# A nanobody against a bacterial 2OG-Fe dioxygenase

The target was a bacterial 2OG-Fe dioxygenase, or possibly one domain of it, from a family that uses iron and 2-oxoglutarate to oxidize substrates.

Target sequence: MQTLRESPETSYGISFALEKIDSIVLDVFKPFFNNLPLDPYIKGNYRLRRLSRFKLSDNELIHLPHGYLYQSKDYNPVVGGVKRQFAELDEELIALYEFKKLVQEVSHYCKLKPGVEIGVHQIRTTCSPKNYGNPAPEGIHQDGADFVAIFSCDRQNIQGGGTHLYMARREKPVFTKVLYPGELLLVNDRDFFHFTTPIKPLEAGVGTRDVFVLTSPSLLVDFED

Starting nanobody, 124 residues: QVQLVESGGGLVQAGDSLRVSCAGSGFDFEYYFMGWFRQAPGKEREFVASIFETIFTNYADSVRGRFTISRDNAESMMYLQMNSLKPEDTAVYYCAAKYNYRGGETGEEDYEYWGQGTQVTVSS

Computed backbone of the complex, before any changes:
Amino acid sequence: MQTLRESPETSYGISFALEKIDSIVLDVFKPFFNNLPLDPYIKGNYRLRRLSRFKLSDNELIHLPHGYLYQSKDYNPVVGGVKRQFAELDEELIALYEFKKLVQEVSHYCKLKPGVEIGVHQIRTTCSPKNYGNPAPEGIHQDGADFVAIFSCDRQNIQGGGTHLYMARREKPVFTKVLYPGELLLVNDRDFFHFTTPIKPLEAGVGTRDVFVLTSPSLLVDFED
Amino acid sequence: QVQLVESGGGLVQAGDSLRVSCAGSGFDFEYYFMGWFRQAPGKEREFVASIFETIFTNYADSVRGRFTISRDNAESMMYLQMNSLKPEDTAVYYCAAKYNYRGGETGEEDYEYWGQGTQVTVSS
Repeated sequence: MQTLRESPETSYGISFALEKIDSIVLDVFKPFFNNLPLDPYIKGNYRLRRLSRFKLSDNELIHLPHGYLYQSKDYNPVVGGVKRQFAELDEELIALYEFKKLVQEVSHYCKLKPGVEIGVHQIRTTCSPKNYGNPAPEGIHQDGADFVAIFSCDRQNIQGGGTHLYMARREKPVFTKVLYPGELLLVNDRDFFHFTTPIKPLEAGVGTRDVFVLTSPSLLVDFED
Repeated sequence: QVQLVESGGGLVQAGDSLRVSCAGSGFDFEYYFMGWFRQAPGKEREFVASIFETIFTNYADSVRGRFTISRDNAESMMYLQMNSLKPEDTAVYYCAAKYNYRGGETGEEDYEYWGQGTQVTVSS
């Protein structure tokens, strides 16, 4: 097991942490990953995703109006500077107790202030014998949020997909791990850069990596702005 | 000082095999994507093969099945085993390294460090 490292707290109570979330039944999420649309902003057919934003108010999950995902080119050199629009999460998924629980756990561990916006990305990365999948096509990066949380939902027929954390782009990683189902990696996005390595099939056939990525703030801008 | 030094080039006949090597120094070799590119006279430099860690390999269609890329991170070495060589494989072969993965492995514009090249000549 690789060494976990924390930096002194500034705004959020942690620099990074790895948690195992035993209170969430992962199987309830699996069907919702089978109906994700392709990400039209990334070349290739390996990335499928939905995105919605939320807030917690009195421990209740409030689904907020949709918007465009926006990141500056400083954070995303591949598609930064472009307002991107994705389909929202399924209403049936949003209604699950387990989904609300996941958002509550992230809010708790990151000590998010009441009412802050939380963006939730539902992402499947695929691979095949002919084509690797790239969970982080932008490379070593920050998202431009205060916090990023990566929750592993499922891994089927893949090798690779190790998640690395760096204190600076040009240094070796201070944390490396394949996130297994039920693991939650919490990252202060101001202190660390992150990257996830490519995936390829472990055995013949298609492989998949299913995650939720949560950010605070949501990084969404309203439509018509 | 980051350095990449190729070796093992030479003159061979069509159908022969040849192995070229790249020695890396001055950087944390194991954390880099490594690649081989080649440039024939009068042509643009083109992608040949790439490797990340030891298991993520990619090949240009023109060499797939004939060339094998590998690396030894403990010795900071990368290799290209070239089998069933053809005259069209004649080129200067360059070792290249990049730290940050972005969008793919075949674009030379993102590779940060380059060797001086080793000449491979395949006579008919």

The site consisted mostly of target loops, including Tyr132 to Ile140, Arg169 to Pro173 and Pro198 to Lys200, alongside strand residues such as His164, Phe195 and Thr197. All structures and binding outcomes here were computed, and none came from an experiment. Numbering runs sequentially along each chain and follows no antibody scheme. Each variant was compared with its parent, the best design up to that point.

## CDR2 and CDR3 contacts

The first replacement was F52N in CDR2, where the binder's Phe52 lay against the target's Thr197 and Pro198. Binding was predicted to be severely compromised, and the starting design remained the parent. The variant could not be placed on the target with confidence. A small polar amide was presumably a poor substitute for a ring covering a largely nonpolar surface.

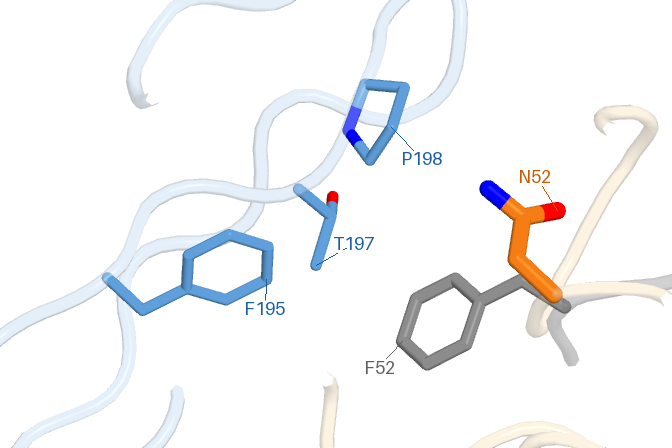
F52N is shown beside Phe195, Thr197 and Pro198, with the old side chain gray, the new one orange and target residues blue. In every panel, a dashed line is a polar contact in that particular model; the text follows the consensus of the predictions, so the two can differ.

N100E changed a CDR3 asparagine that touched the target's Gly139 and Ile140 and hydrogen-bonded to the Ile140 backbone. Predicted binding went up, and this variant became the parent. Glu100 stayed against Ile140 and formed a salt bridge with the target's Arg169, the likely source of the gain. Elsewhere, the binder's Asp28 reached Lys172 and its Arg102 made a backbone hydrogen bond to Asn134.

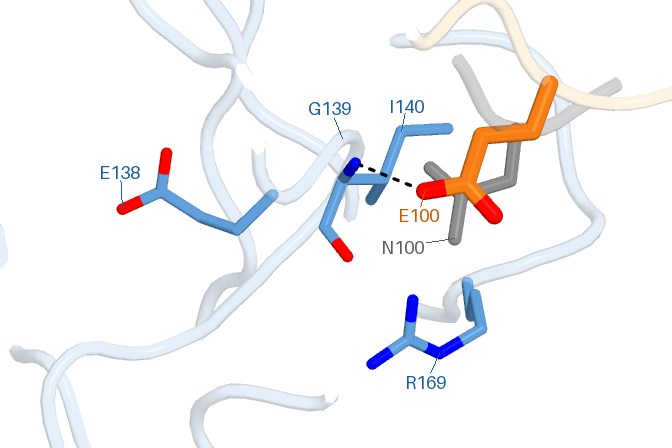
N100E is shown with target residues Gly139, Ile140 and Arg169.

Y99F and G107K came together in CDR3. Tyr99 rested on the target's Ile140, Arg169 and Arg170 and hydrogen-bonded to the Arg169 backbone, while Gly107 made no lasting contact. The pair lowered predicted affinity and was dropped. Phe99 kept only Ile140 and Arg170, Lys107 found no partner, and the bond from Arg102 to Asn134 disappeared. Losing the hydroxyl or a flexible glycine could have mattered, but the effects were not separated.

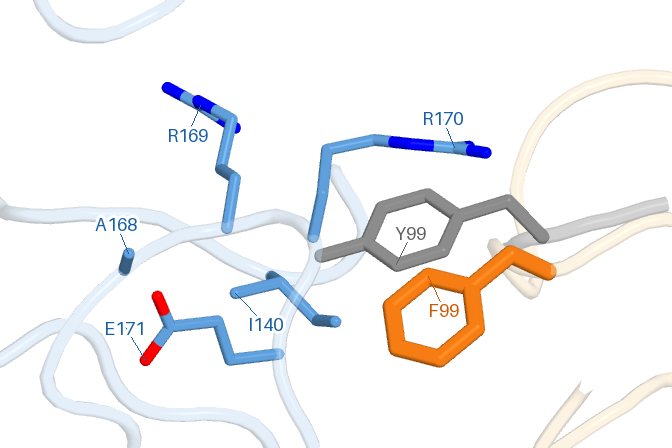
Y99F is shown with target residues Ile140, Arg169 and Arg170.

Y99F was then paired with F33L, at a CDR1 position with no consistent target contact. This combination seemed to enhance affinity in the prediction, and both replacements passed into the new parent. Phe99 lay against the target's Ile140, Tyr166, Arg170 and Glu171, while Leu33 stayed off the target. Since Y99F had now appeared with opposite outcomes, its companions evidently mattered. Leu33 may have altered how the loops sat, but it was never tested alone.

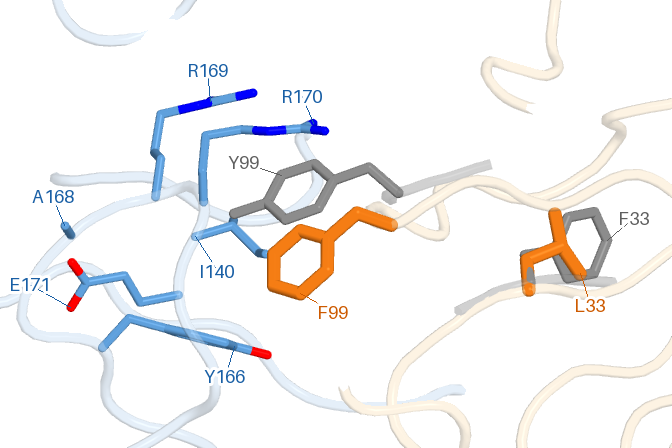
Y99F and F33L are shown with target residues Ile140, Tyr166, Arg170 and Glu171.

K98E reversed the charge of a CDR3 residue that had no stable partner on the target. Modelled binding was essentially untouched, so the parent stood. Glu98 did form a salt bridge with the target's Arg170. That arginine had been paired with the binder's Glu112 from the start, so a second carboxylate may have had little to add.

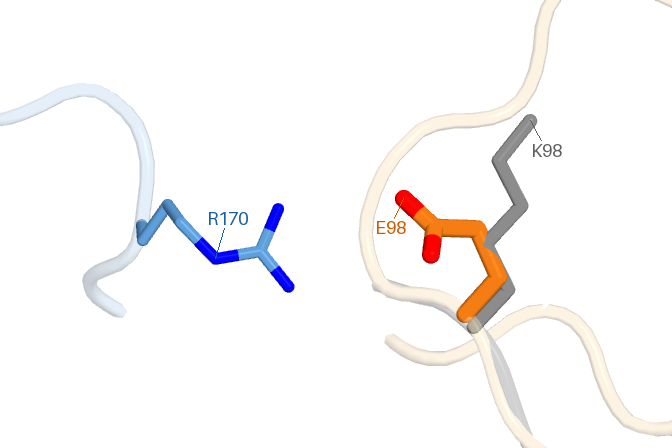
K98E is shown with target residue Arg170.

## Around Pro198 and Lys200

Y101L replaced a CDR3 ring that sat on the target's Phe195 and Pro198. Predicted binding fell sharply, and the replacement was discarded. Leu101 reached only Pro198, and Arg102 lost its backbone bond to Asn134. Hydrophobicity alone seemed insufficient here, probably because spanning both residues took a long, flat side chain.

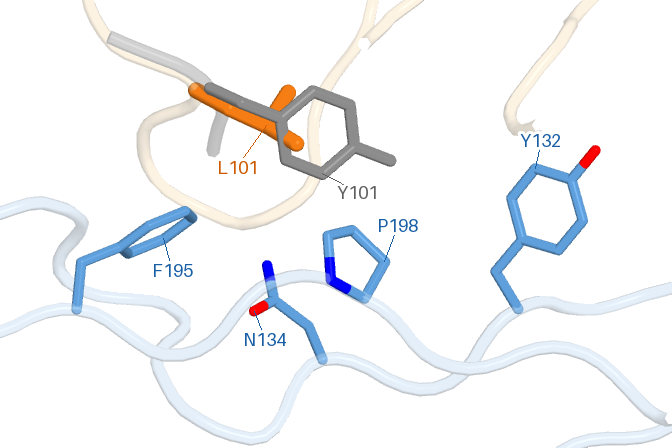
Y101L is shown with target residues Asn134, Phe195 and Pro198.

I55Y altered a CDR2 residue that touched the target's Gln159 and Lys200, with a backbone hydrogen bond to the latter. The model marked it as affinity-reducing, and Ile55 was retained. Tyr55 made all the same contacts, so these did not explain the decline.

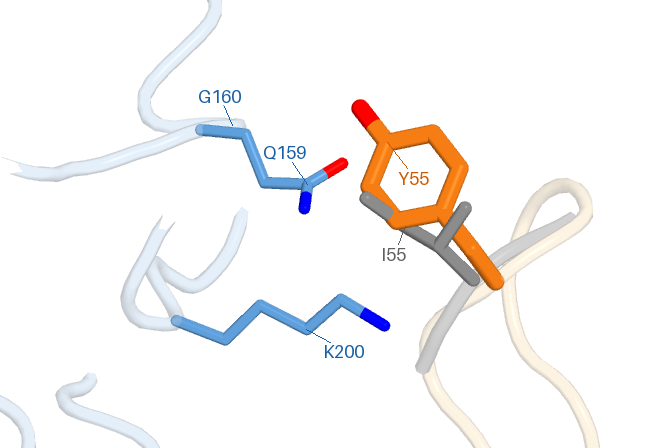
I55Y is shown with target residues Gln159, Gly160 and Lys200.

## The CDR3 acid and the CDR2 rings

E100D shortened the binder side chain that touched Gly139 and Ile140, bonded to the Ile140 backbone and paired with Arg169. It appeared to leave predicted affinity intact, and the parent kept its glutamate. Asp100 gave up the packing but preserved both polar interactions, suggesting that the carboxylate mattered more than chain length.

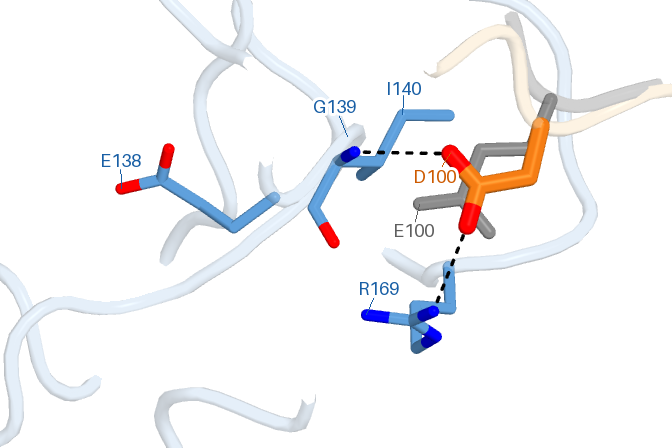
E100D is shown with target residues Gly139, Ile140 and Arg169.

F52N was next combined with F56Y. In this parent, Phe52 covered the target's Phe195, Thr197 and Pro198, and Phe56 contacted Tyr132, Pro198, Ile199 and Lys200. Binding was expected to suffer badly, and neither replacement was kept. Again no reliable pose emerged. F52N alone had done as much in the starting design, so this said little about tyrosine at 56.

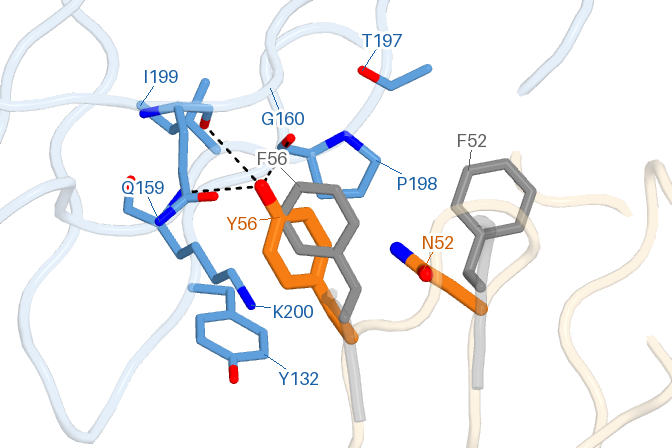
F52N and F56Y are shown with target residues Tyr132, Thr197, Pro198, Ile199 and Lys200.

## The target's Ile140 and Arg169 loops

D28N neutralized a CDR1 residue lying against the target's Lys172, while F99Y restored the hydroxyl to the ring touching Ile140, Tyr166, Arg170 and Glu171. Predicted binding was flat, and the parent was unchanged. Asn28 still met Lys172, and Tyr99 lay on Ile140, Arg169 and Arg170. Unless the effects cancelled, neither the charge at 28 nor the hydroxyl at 99 counted for much.

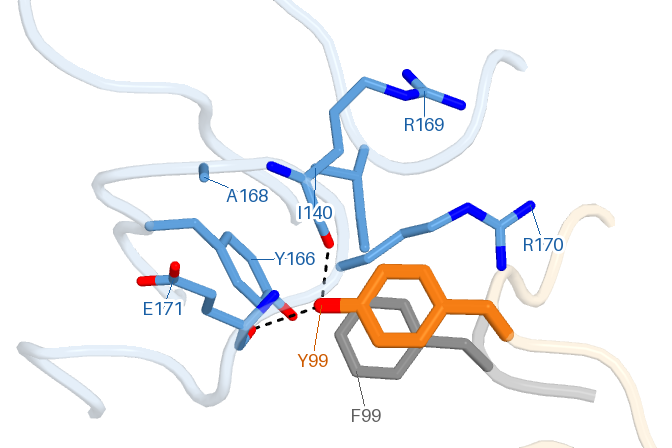
F99Y is shown with target residues Ile140, Tyr166, Arg169 and Arg170.

E100Y put a ring in place of the acid that engaged the target's Gly139, Ile140 and Arg169. It was computed to reduce affinity greatly and was set aside. Tyr100 moved onto Phe195 and Pro198, while the binder's Tyr101 left that patch for Ile140. The salt bridge was gone, and the new ring had apparently just displaced its neighbor.

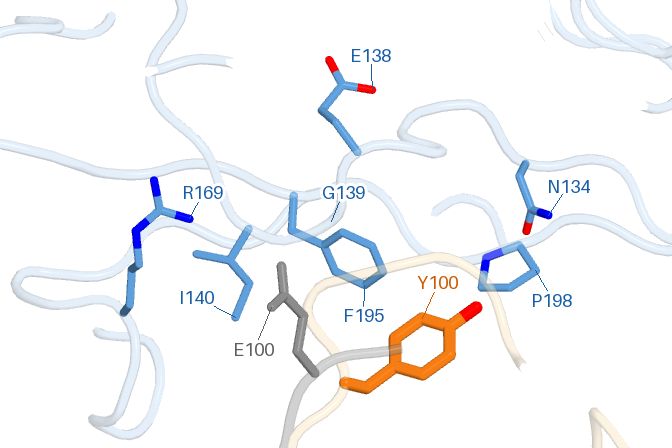
E100Y is shown with target residues Ile140, Arg169, Phe195 and Pro198.

Y113W enlarged a CDR3 residue that only grazed the target's Arg170. Modelled affinity seemed unaffected, and the replacement was not adopted. Trp113 also just brushed Arg170, and the binder's Phe99 lost touch with Tyr166. The position was probably too peripheral for extra bulk to help.

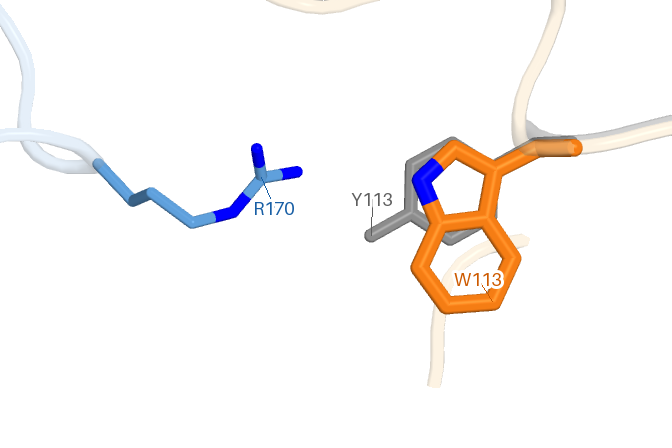
Y113W is shown with target residue Arg170.

D28S and R102G were made together. Asp28 touched the target's Lys172. Arg102 lay against Glu138, bonded to its backbone and made a backbone bond to Asn134, although it sat near the like-charged Arg169. Binding was predicted to weaken, so the parent stayed. Ser28 still touched Lys172, but Gly102 scarcely reached Asn134 and Pro137, and the binder's Glu100 traded its Ile140 hydrogen bond for bonds to His164 and Tyr166. A loosened CDR3 was a plausible cause, though neither replacement was isolated.

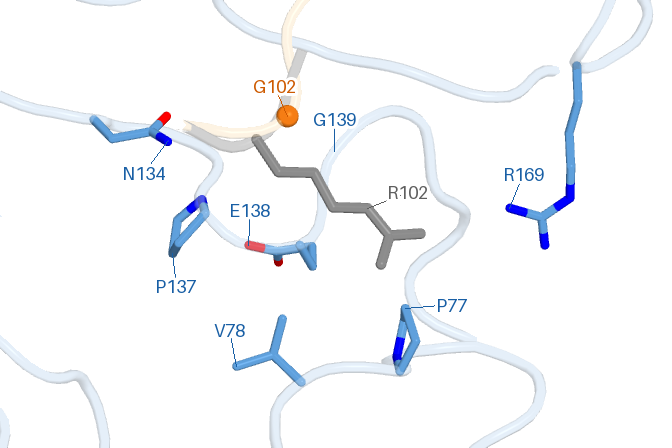
R102G is shown with target residues Asn134, Pro137, Glu138 and Arg169.

## CDR1 and the neighboring CDR3 residues

D28P was a single replacement of the CDR1 aspartate beside the target's Lys172. Predicted binding rose, and the variant became the parent. Pro28 touched both Glu171 and Lys172, the binder's Tyr31 reached His164, and its Tyr32 bonded to the Arg170 backbone. Phe99 shifted from Tyr166 and Glu171 toward Arg169. Proline restricts the backbone and may have held CDR1 in a shape suited to this target loop.

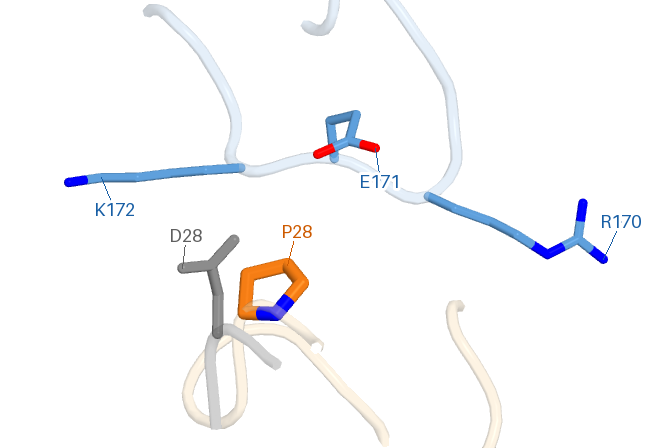
D28P is shown with target residues Arg170, Glu171 and Lys172.

F99D substituted an acid for the ring resting on the target's Ile140, Arg169 and Arg170. The prediction was a large loss of affinity, and Phe99 was kept. Asp99 formed a salt bridge with Arg170, but the nanobody shifted, taking Pro28 off Glu171 and Lys172 and Tyr31 off His164. One charge pair apparently could not replace a ring covering the isoleucine and both arginines.

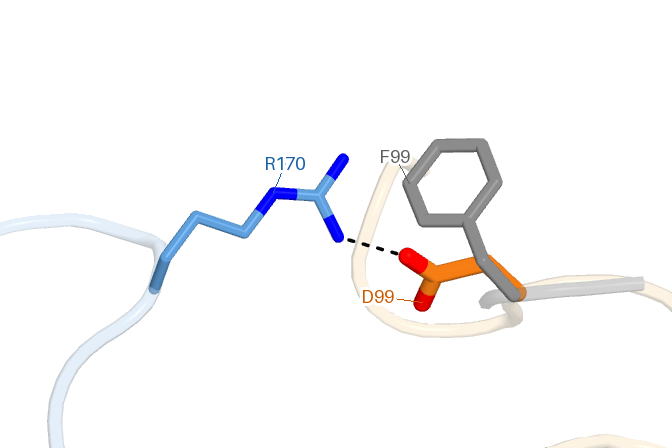
F99D is shown near target residue Arg170, with the old binder superimposed on the new pose.

Y31R was combined with F99L. Tyr31 in CDR1 touched the target's His164, Lys172 and Pro173, and Phe99 covered Ile140, Arg169 and Arg170. Together they seemed to diminish modelled affinity substantially, and both were dropped. Leu99 kept the same partners, whereas Arg31 turned to Tyr166 and the backbone of Arg169 to Glu171, and Pro28 lost its contacts. Disruption of CDR1 looked the likelier cause, but the smaller leucine may have contributed.

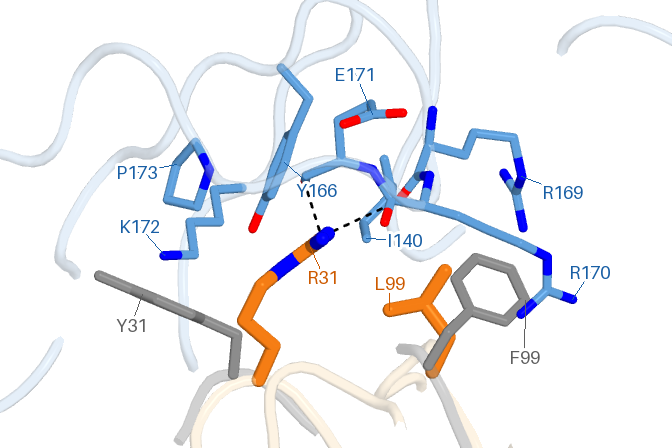
Y31R and F99L are shown with target residues Ile140, Tyr166, Arg169 to Lys172 and Pro173.

P28L and E100R replaced the proline against the target's Glu171 and Lys172 and the glutamate that held Ile140 and Arg169. Binding was expected to be heavily compromised, and the parent was retained. The model gave no trustworthy placement. Arginine at 100 would probably repel Arg169, and leucine would free the CDR1 backbone, but their shares could not be separated.

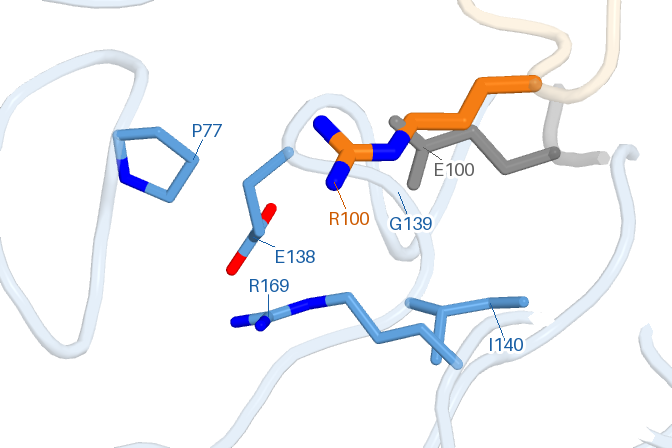
E100R is shown with target residues Glu138, Ile140 and Arg169.

## What the target wants

The best design carried D28P, F33L, Y99F and N100E. It was predicted to bind far better than the starting nanobody, with a confidently modelled interface.

Final sequence: QVQLVESGGGLVQAGDSLRVSCAGSGFPFEYYLMGWFRQAPGKEREFVASIFETIFTNYADSVRGRFTISRDNAESMMYLQMNSLKPEDTAVYYCAAKFEYRGGETGEEDYEYWGQGTQVTVSS

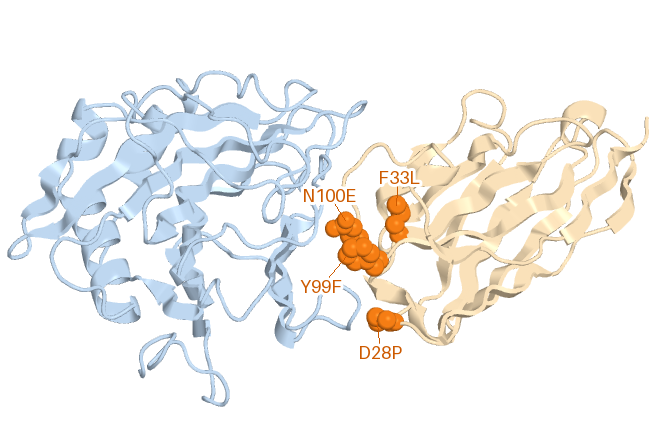
The final complex is shown with the target pale blue, the binder pale orange and the side chains that differ from the start as orange spheres.

The predictions favored aromatic rings at binder positions 52 and 101, over the target's patch around Phe195 and Pro198. Beside them, Phe56 lay on the same stretch of target, and isoleucine was preferred to tyrosine at 55. Position 100 called for an acid, glutamate or aspartate, to pair with Arg169 and bond to the Ile140 backbone. Position 99 suited phenylalanine, and probably tyrosine, across Ile140 and the two arginines. In CDR1, proline at 28 was favored against Glu171 and Lys172. Support for Tyr31, Leu33 and Arg102 came only from paired replacements and was less certain.

The predictions argued against asparagine at 52, leucine at 101, an acid at 99, and a ring or, probably, a positive charge at 100. An extra salt bridge from 98 or more bulk at 113 brought no predicted gain. Added charge appeared to help where it met an unpaired partner and left the aromatic packing in place.